# Antibody substitutions against a bacterial DUF4143 domain-containing protein

The target was a bacterial DUF4143 domain-containing protein: MELRFIRDSQGREVDFVLVKDGKPEFAVECKRGEQSLSDNIRYFAARSGIPHFYQVHTGMKDYEVPAARARVMPVTAFAGVLGV

The starting Fv, with heavy (HC) and light (LC) chains each numbered sequentially: VH: QITLKESGPTLVKPTQTLTLTCTFSGFSLSNPRIELSWIRQPPGKALEWLASIRWDDRKFNNPSLKSRLTVTKDTSKNQVVLTMTNMDPVDTATYYCARIVFGGIGLPESDIWGQGTLVTVSS VL: DIQMTQSPSSLSTSVGDRVTITCRASQDVSKFLAWYQQKPGKAPKLLIYAADKLQSGVASRFSGSGSGTDFTFTISSLQPEDVATYFCQQRFRLPLTFGQGTKLEIK

The predicted pose of the binder on its target:
């Protein structure tokens, strides 16, 4: 299991991508507060084969954004995604 | 060439469990942008999204239905199954399965719906 | 949940007339808004996606506009085959939600 950074030629980025057995498993964007889904997640969801995206925050909101294959969720709940 | 067809009982008694099968052809659920969704329409009323299932077996249910819904798939048979527990007369509706291809920035969207099946819940 | 409110609930007009239907979302849905046509006894058919993109194979008299919370669906010149109910749907986040529909009839 590896952590990687993703950034395109125009400076768009998502904080990390979890890679398992040489294949991306999911990407994560971290936010201090509750914010709408980042444009960078929407961009990479449309242009990559990354299976899942997470935007994690310190608030309470937890919801799915189907067009981006993304979940906006509390960082405390995200520990369950990591298996801890 | 893409088709979806809903099958199952058309009459169900209150408290019974409804099981509906969506049989599809002309595509597979291997594309990450595709969801197979169950959507219902009570007579004369708005459409209501019930549940979706994705290529990776990830499932999403409408929270308003309080875990009454289970969605499973059998890729060897090209089928997705909806199970809905504790049926009530207010659940009388036409039930659709639909293939939804979500777009993103610069990508087209596409929807193909089954013809639907009317399920009546009555004693 | 994001509520979708359509107006009018029904509309009766003449062949050749311009038809306008509006849809309001209770929260910002950006451009993730679809318009459907449903004829009696038939499943919904997608006409417009991403607020203003015409689906392949759909007649050019249909159009959509808007972003955020306020959306408009237009038929530039009503044809007899356009008698149907029209729904908006937001695709911004789950649960997916639909407008109550607008029933369109010809006088």

Every structure and every change in binding here came from prediction, not measurement.

## HC G104L/L107M

The first mutant changed CDR-H3, where HC G104 grazed target A46 and HC L107 packed against it. Predicted target binding was diminished. No reliable pose emerged, though leucine may have restricted a loop that needed glycine's flexibility. The starting design remained the current lead.

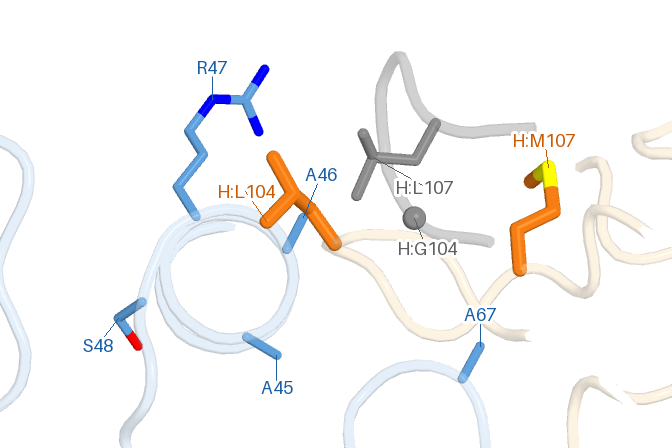
HC G104L/L107M on the earlier pose near target A45–S48 and A67, with old side chains gray, new ones orange and target residues blue. Dashes in these pictures mark polar contacts in a single prediction; the description keeps to bonds found in a majority of the models.

## HC R58T/I105Q

In CDR-H2, HC R58 hydrogen-bonded to target H52 and Y54, while HC I105 in CDR-H3 brushed target Y43, A46 and R47. The R58T/I105Q variant was predicted to lose affinity. Its placement was uncertain, but threonine was probably too short to replace arginine's bonds.

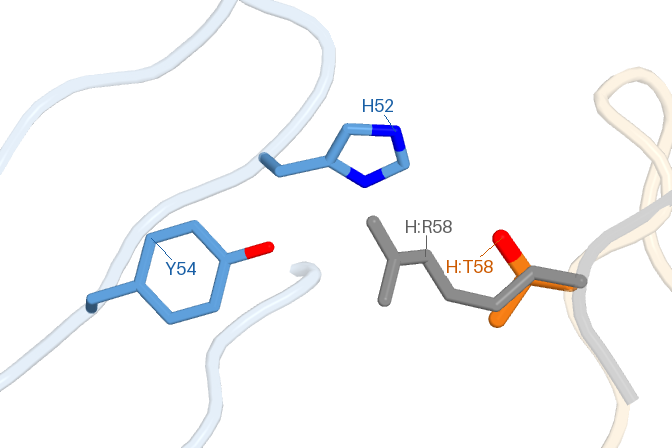
HC R58T on the earlier pose, with target H52 and Y54.

## LC R91F

Over in CDR-L3, LC R91 only skimmed target P66. Given R91F, binding was expected to be diminished. The mutant had no dependable pose, and so faint an original contact did not explain the loss.

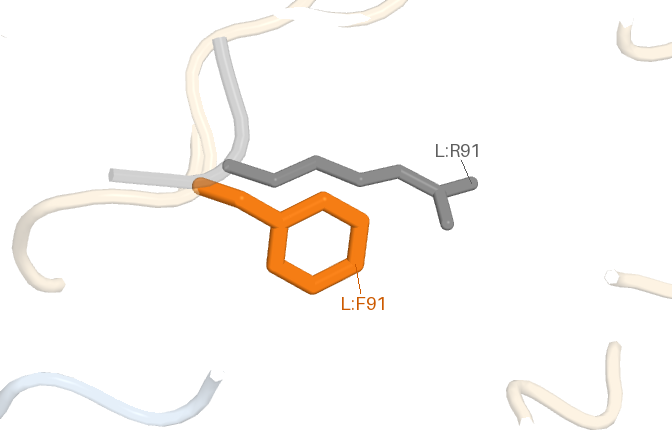
LC R91F, with no target residue close enough to draw.

## HC R58N

This substitution changed only HC R58, the partner of target H52 and Y54. The variant's modelled engagement with the target faded. Its contacts were unresolved, but asparagine, like threonine, can hydrogen-bond, so arginine's reach or charge likely mattered.

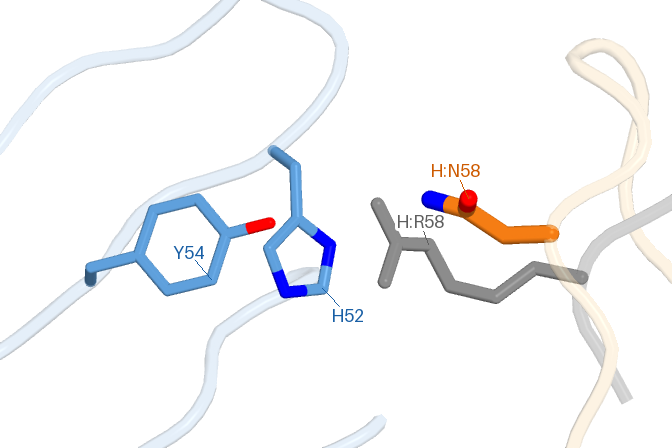
HC R58N beside target H52 and Y54.

## HC I105P

Next, proline replaced HC I105, which lay loosely against target Y43, A46 and R47. Predicted affinity went down. No convincing pose was found; proline may have forced an unsuitable bend on CDR-H3.

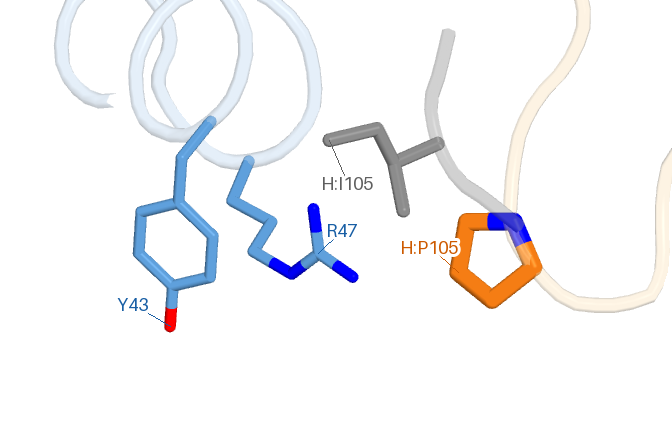
HC I105P on the earlier pose, with target Y43 and R47.

## HC R54Q/I105L

HC R54 hydrogen-bonded to target H52 and leaned on target R69, whereas HC I105 made only glancing contacts. Carrying R54Q/I105L, the antibody was predicted to be a weaker binder than the current lead. It could not be placed reliably. Losing arginine's contacts was a plausible cause, though neither substitution was tested alone.

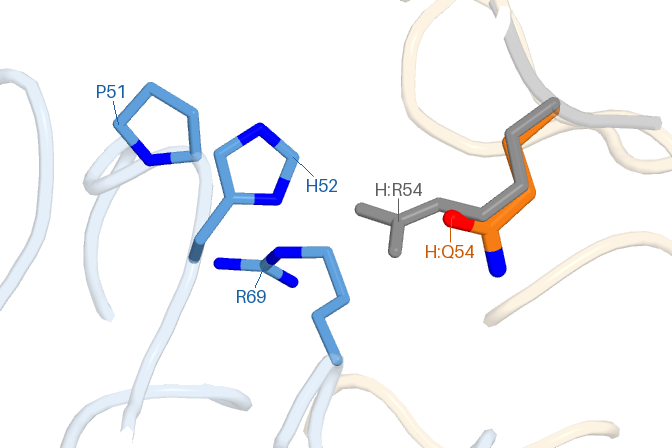
HC R54Q on the earlier pose, with target P51, H52 and R69.

## HC R33P/F60K

HC R33 in CDR-H1 just reached target R69, and HC F60 in CDR-H2 rested on target E64. For this mutant, computed target binding was diminished. No trustworthy pose showed lysine pairing with that glutamate; lost aromatic packing or a stiffened CDR-H1 could have been responsible.

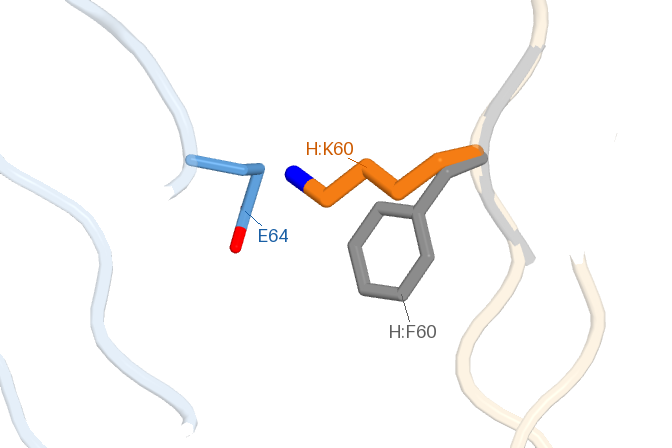
HC F60K on the earlier pose, with target E64.

## HC E35I/F102V

HC E35 sat at the edge of target P66, while HC F102 covered target P66 and A67. The E35I/F102V variant was expected to lose affinity. A charge and a ring had gone together, and with the pose unresolved, the contacts could not say which mattered.

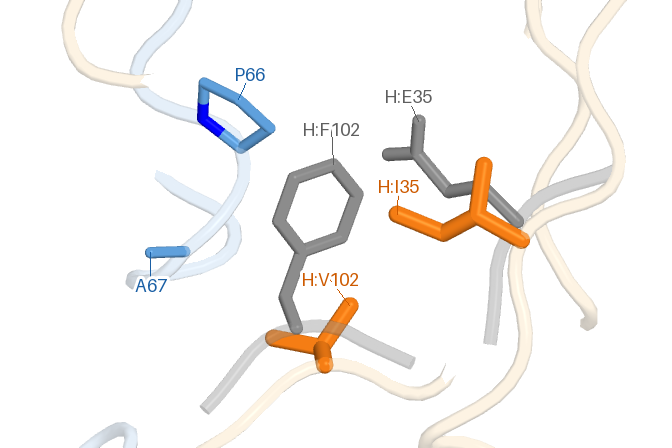
HC E35I/F102V on the earlier pose, with target P66 and A67.

## LC F92E

In CDR-L3, LC F92 lightly touched target R42, V65 and P66. Given F92E, binding was expected to be greatly improved. The glutamate formed a salt bridge with target R42, and HC I105 gained packing on that arginine and a backbone hydrogen bond to target R47. Trading an underused ring for a complementary charge probably anchored the interface. This mutant became the current lead.

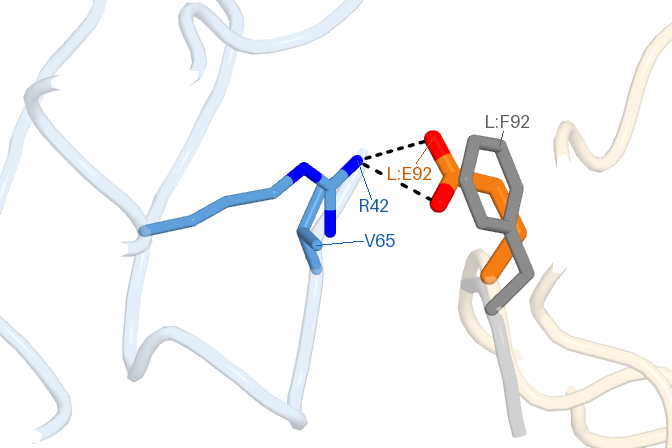
LC F92E beside target R42 and V65.

## HC L107I/LC L94Y

HC L107 lay against target A46. LC L94 packed against target E64 and P66 and shared a main-chain hydrogen bond with E64. The variant's modelled engagement intensified.

HC I107 now reached target R47 as well, and LC Y94 kept leucine's contacts. Elsewhere, HC R33 met target A46, and HC R54 left target R69 to hydrogen-bond with the backbone of target P66. Either substitution may have improved the fit, and both were carried forward.

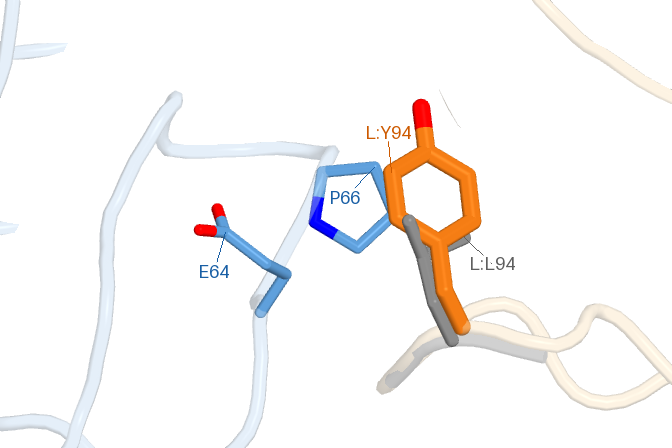
LC L94Y beside target E64 and P66.

## HC I105Y/LC Y94M

In the current lead, HC I105 touched target D39 and bonded through its backbone to target R47, while LC Y94 held target E64 and P66. Predicted affinity for this variant went down sharply. No reliable pose remained. Tyrosine may have crowded CDR-H3, or flexible methionine may have supported CDR-L3 poorly.

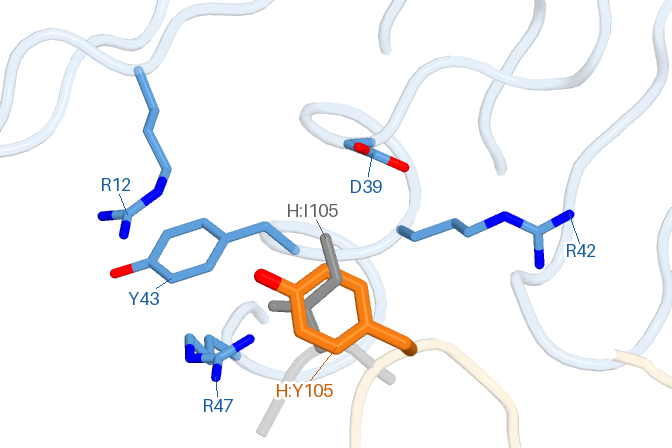
HC I105Y among target R12, D39, R42, Y43 and R47.

## LC F32Y

This substitution added a hydroxyl to LC F32, a CDR-L1 ring resting on target R42. Carrying F32Y, the antibody was predicted to be a stronger binder than the current lead.

The tyrosine hydrogen-bonded to target R42 and extended its packing to target V65, A67 and A68. The pose shifted, moving HC P32 from target R69 to P51, and HC R33 from target A46 to the like-charged R69. The hydroxyl apparently added a polar hold without sacrificing aromatic packing. This mutant became the current lead.

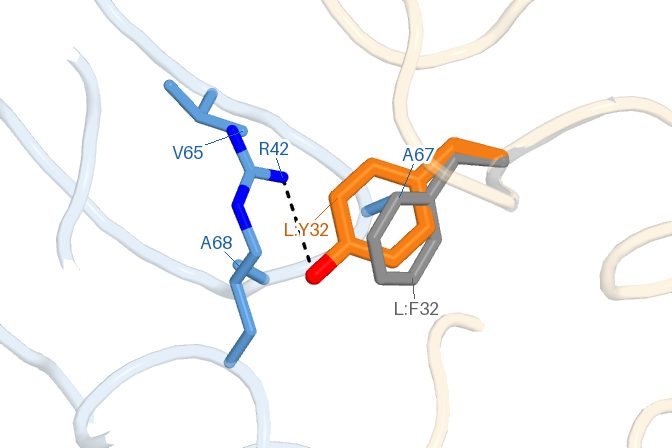
LC F32Y with target R42, V65, A67 and A68, the old binder laid onto the new pose.

## HC I105P/LC E92Y

HC I105 now packed against target R47 and S48, with a main-chain hydrogen bond to S48, and LC E92 paired with target R42. For this mutant, predicted target binding was greatly diminished.

Proline, which has no amide hydrogen, kept the packing but lost the bond. LC Y92 hydrogen-bonded to target Y63 and the backbone of target L37, but target R42 lost both its salt bridge and its bond to LC Y32. The new contacts apparently could not repay these losses.

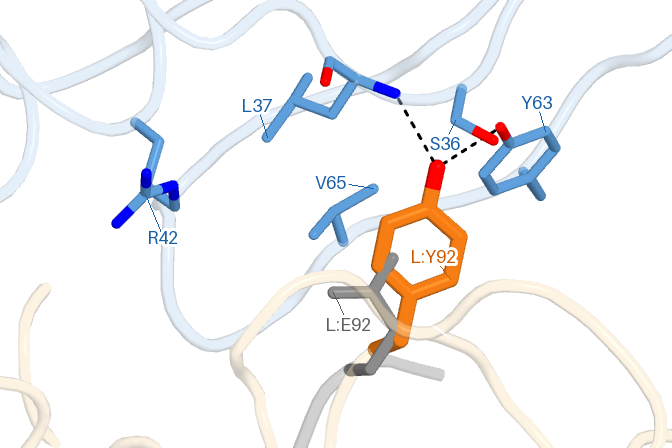
LC E92Y among target S36, L37, R42, Y63 and V65.

## HC R33L/LC R91Y

HC R33 hydrogen-bonded to the backbone of target S48 and lay against target R69; LC R91 shared a main-chain bond with target A67. The variant was predicted to lose affinity.

Tyrosine kept its bond and added packing on target A67. Leucine removed the like-charge pairing but also the bond to target S48, and HC R54 and R58 lost their salt bridges to target E64. Those polar losses probably outweighed any relief from repulsion.

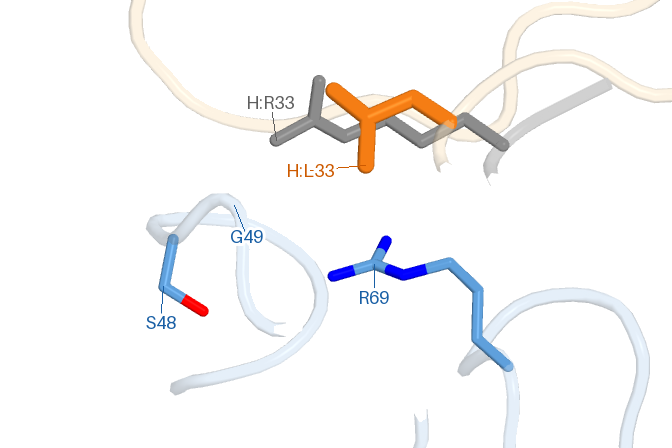
HC R33L beside target S48, G49 and R69.

## HC F102V

Valine again replaced the HC F102 ring over target P66 and A67, this time alone. Given F102V, binding was expected to be essentially unaltered. Valine packed against target A67 and R69, suggesting that a smaller hydrophobic group sufficed in this background. The current lead kept phenylalanine.

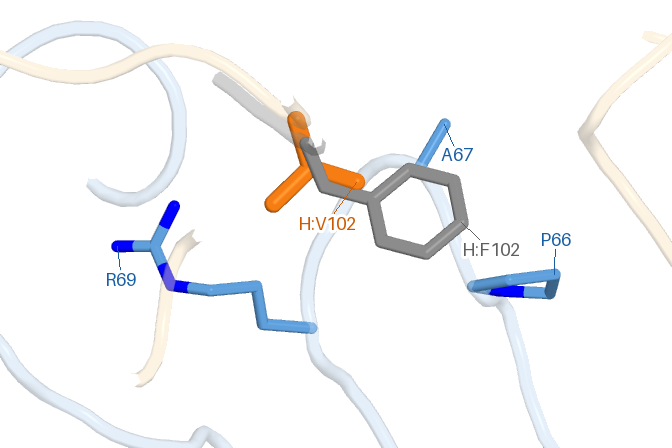
HC F102V beside target P66, A67 and R69.

## LC Y32G/Y94Q

LC Y32 spanned target R42, V65, A67 and A68, and LC Y94 covered target E64 and P66. The variant's modelled engagement faded. Glycine merely grazed target A67, and glutamine kept target E64 but not P66. Removing both rings likely cost too much packing, along with a hydrogen bond to target R42.

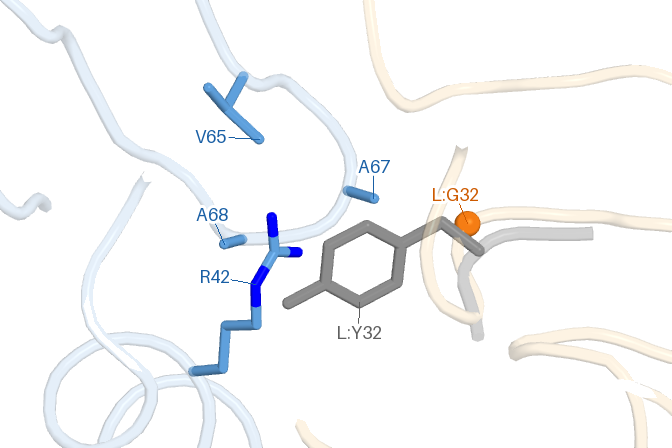
LC Y32G with target R42, V65, A67 and A68.

## HC R33L/F102E

HC R33 contacted target S48 and R69, and HC F102 lay over target P66 and A67. Predicted affinity for this variant went down. Glutamate retained those packing partners and added target R69, including a backbone hydrogen bond, but formed no salt bridge. Leucine again lost the bond to target S48. That loss, or a charge on a nonpolar patch, may have been the cost.

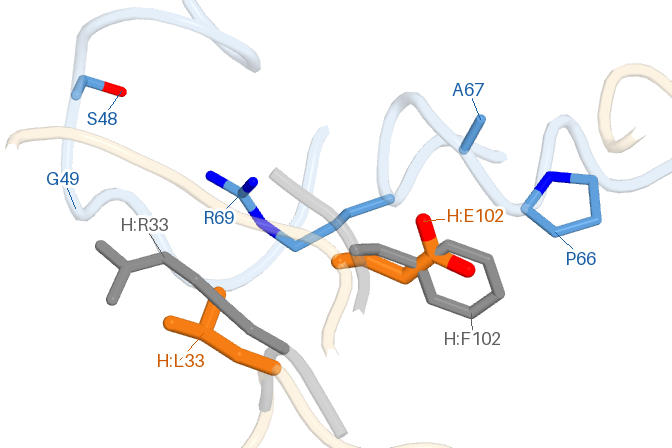
HC R33L/F102E with target S48, G49, P66, A67 and R69.

## HC P32G

In CDR-H1, HC P32 sat against target P51. Carrying P32G, the antibody was predicted to be a far weaker binder than the current lead. Glycine only brushed target R69, HC R33 lost its packing there, and both CDR-H2 salt bridges to target E64 disappeared. Proline probably supplied loop rigidity as well as contact.

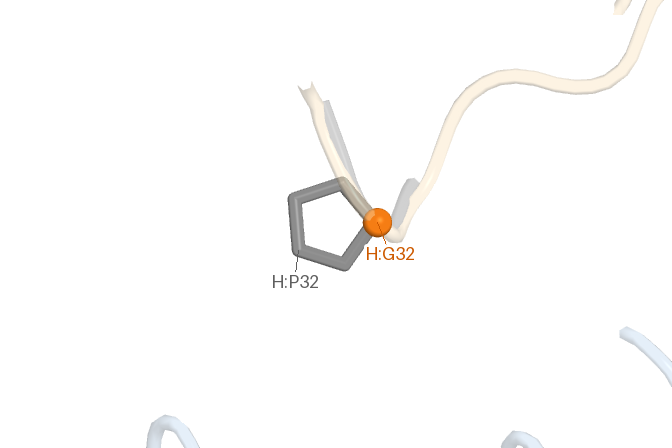
HC P32G, the old binder laid onto the new pose, with no target residue close enough to draw.

## HC L107I with LC F32Y/F92E/L94Y

The best design overall carried these four substitutions: VH: QITLKESGPTLVKPTQTLTLTCTFSGFSLSNPRIELSWIRQPPGKALEWLASIRWDDRKFNNPSLKSRLTVTKDTSKNQVVLTMTNMDPVDTATYYCARIVFGGIGIPESDIWGQGTLVTVSS VL: DIQMTQSPSSLSTSVGDRVTITCRASQDVSKYLAWYQQKPGKAPKLLIYAADKLQSGVASRFSGSGSGTDFTFTISSLQPEDVATYFCQQRERYPLTFGQGTKLEIK

It was predicted to bind far better than the start, with moderate confidence in the modelled interface.

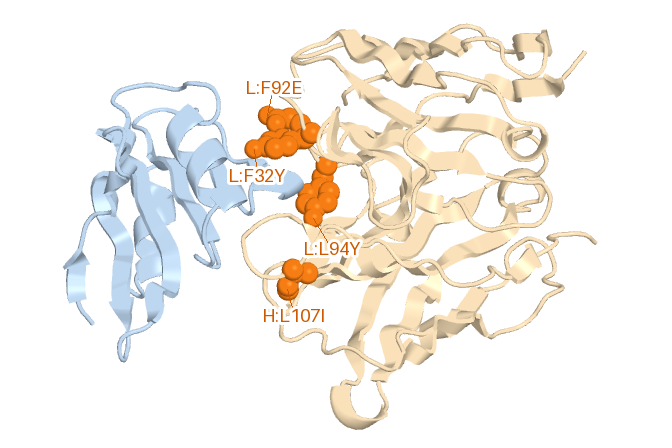
The final complex, with the target pale blue, the binder pale orange and the side chains that differ from the start as orange spheres.

So what did this target want? Most clearly, the predictions favored surrounding target R42 with a carboxylate at LC 92 and a hydrogen-bonding ring at LC 32. They also favored a rigid proline at HC 32, against target P51. Tyrosine at LC 94, over target E64 and P66, and isoleucine at HC 107 were supported only as a pair. Arginines at HC 54 and 58 complemented target E64, while HC 102 accepted either phenylalanine or valine.

The predictions argued against glycine at HC 32, proline at HC 105, a short polar residue at HC 58 and an aromatic at LC 91. Every mutant replacing HC R33 or HC I105 also fared worse, although most carried a second substitution. On balance, the predictions favored keeping both residues and their hydrogen bonds to the backbone of target S48, even with HC R33 beside a like charge.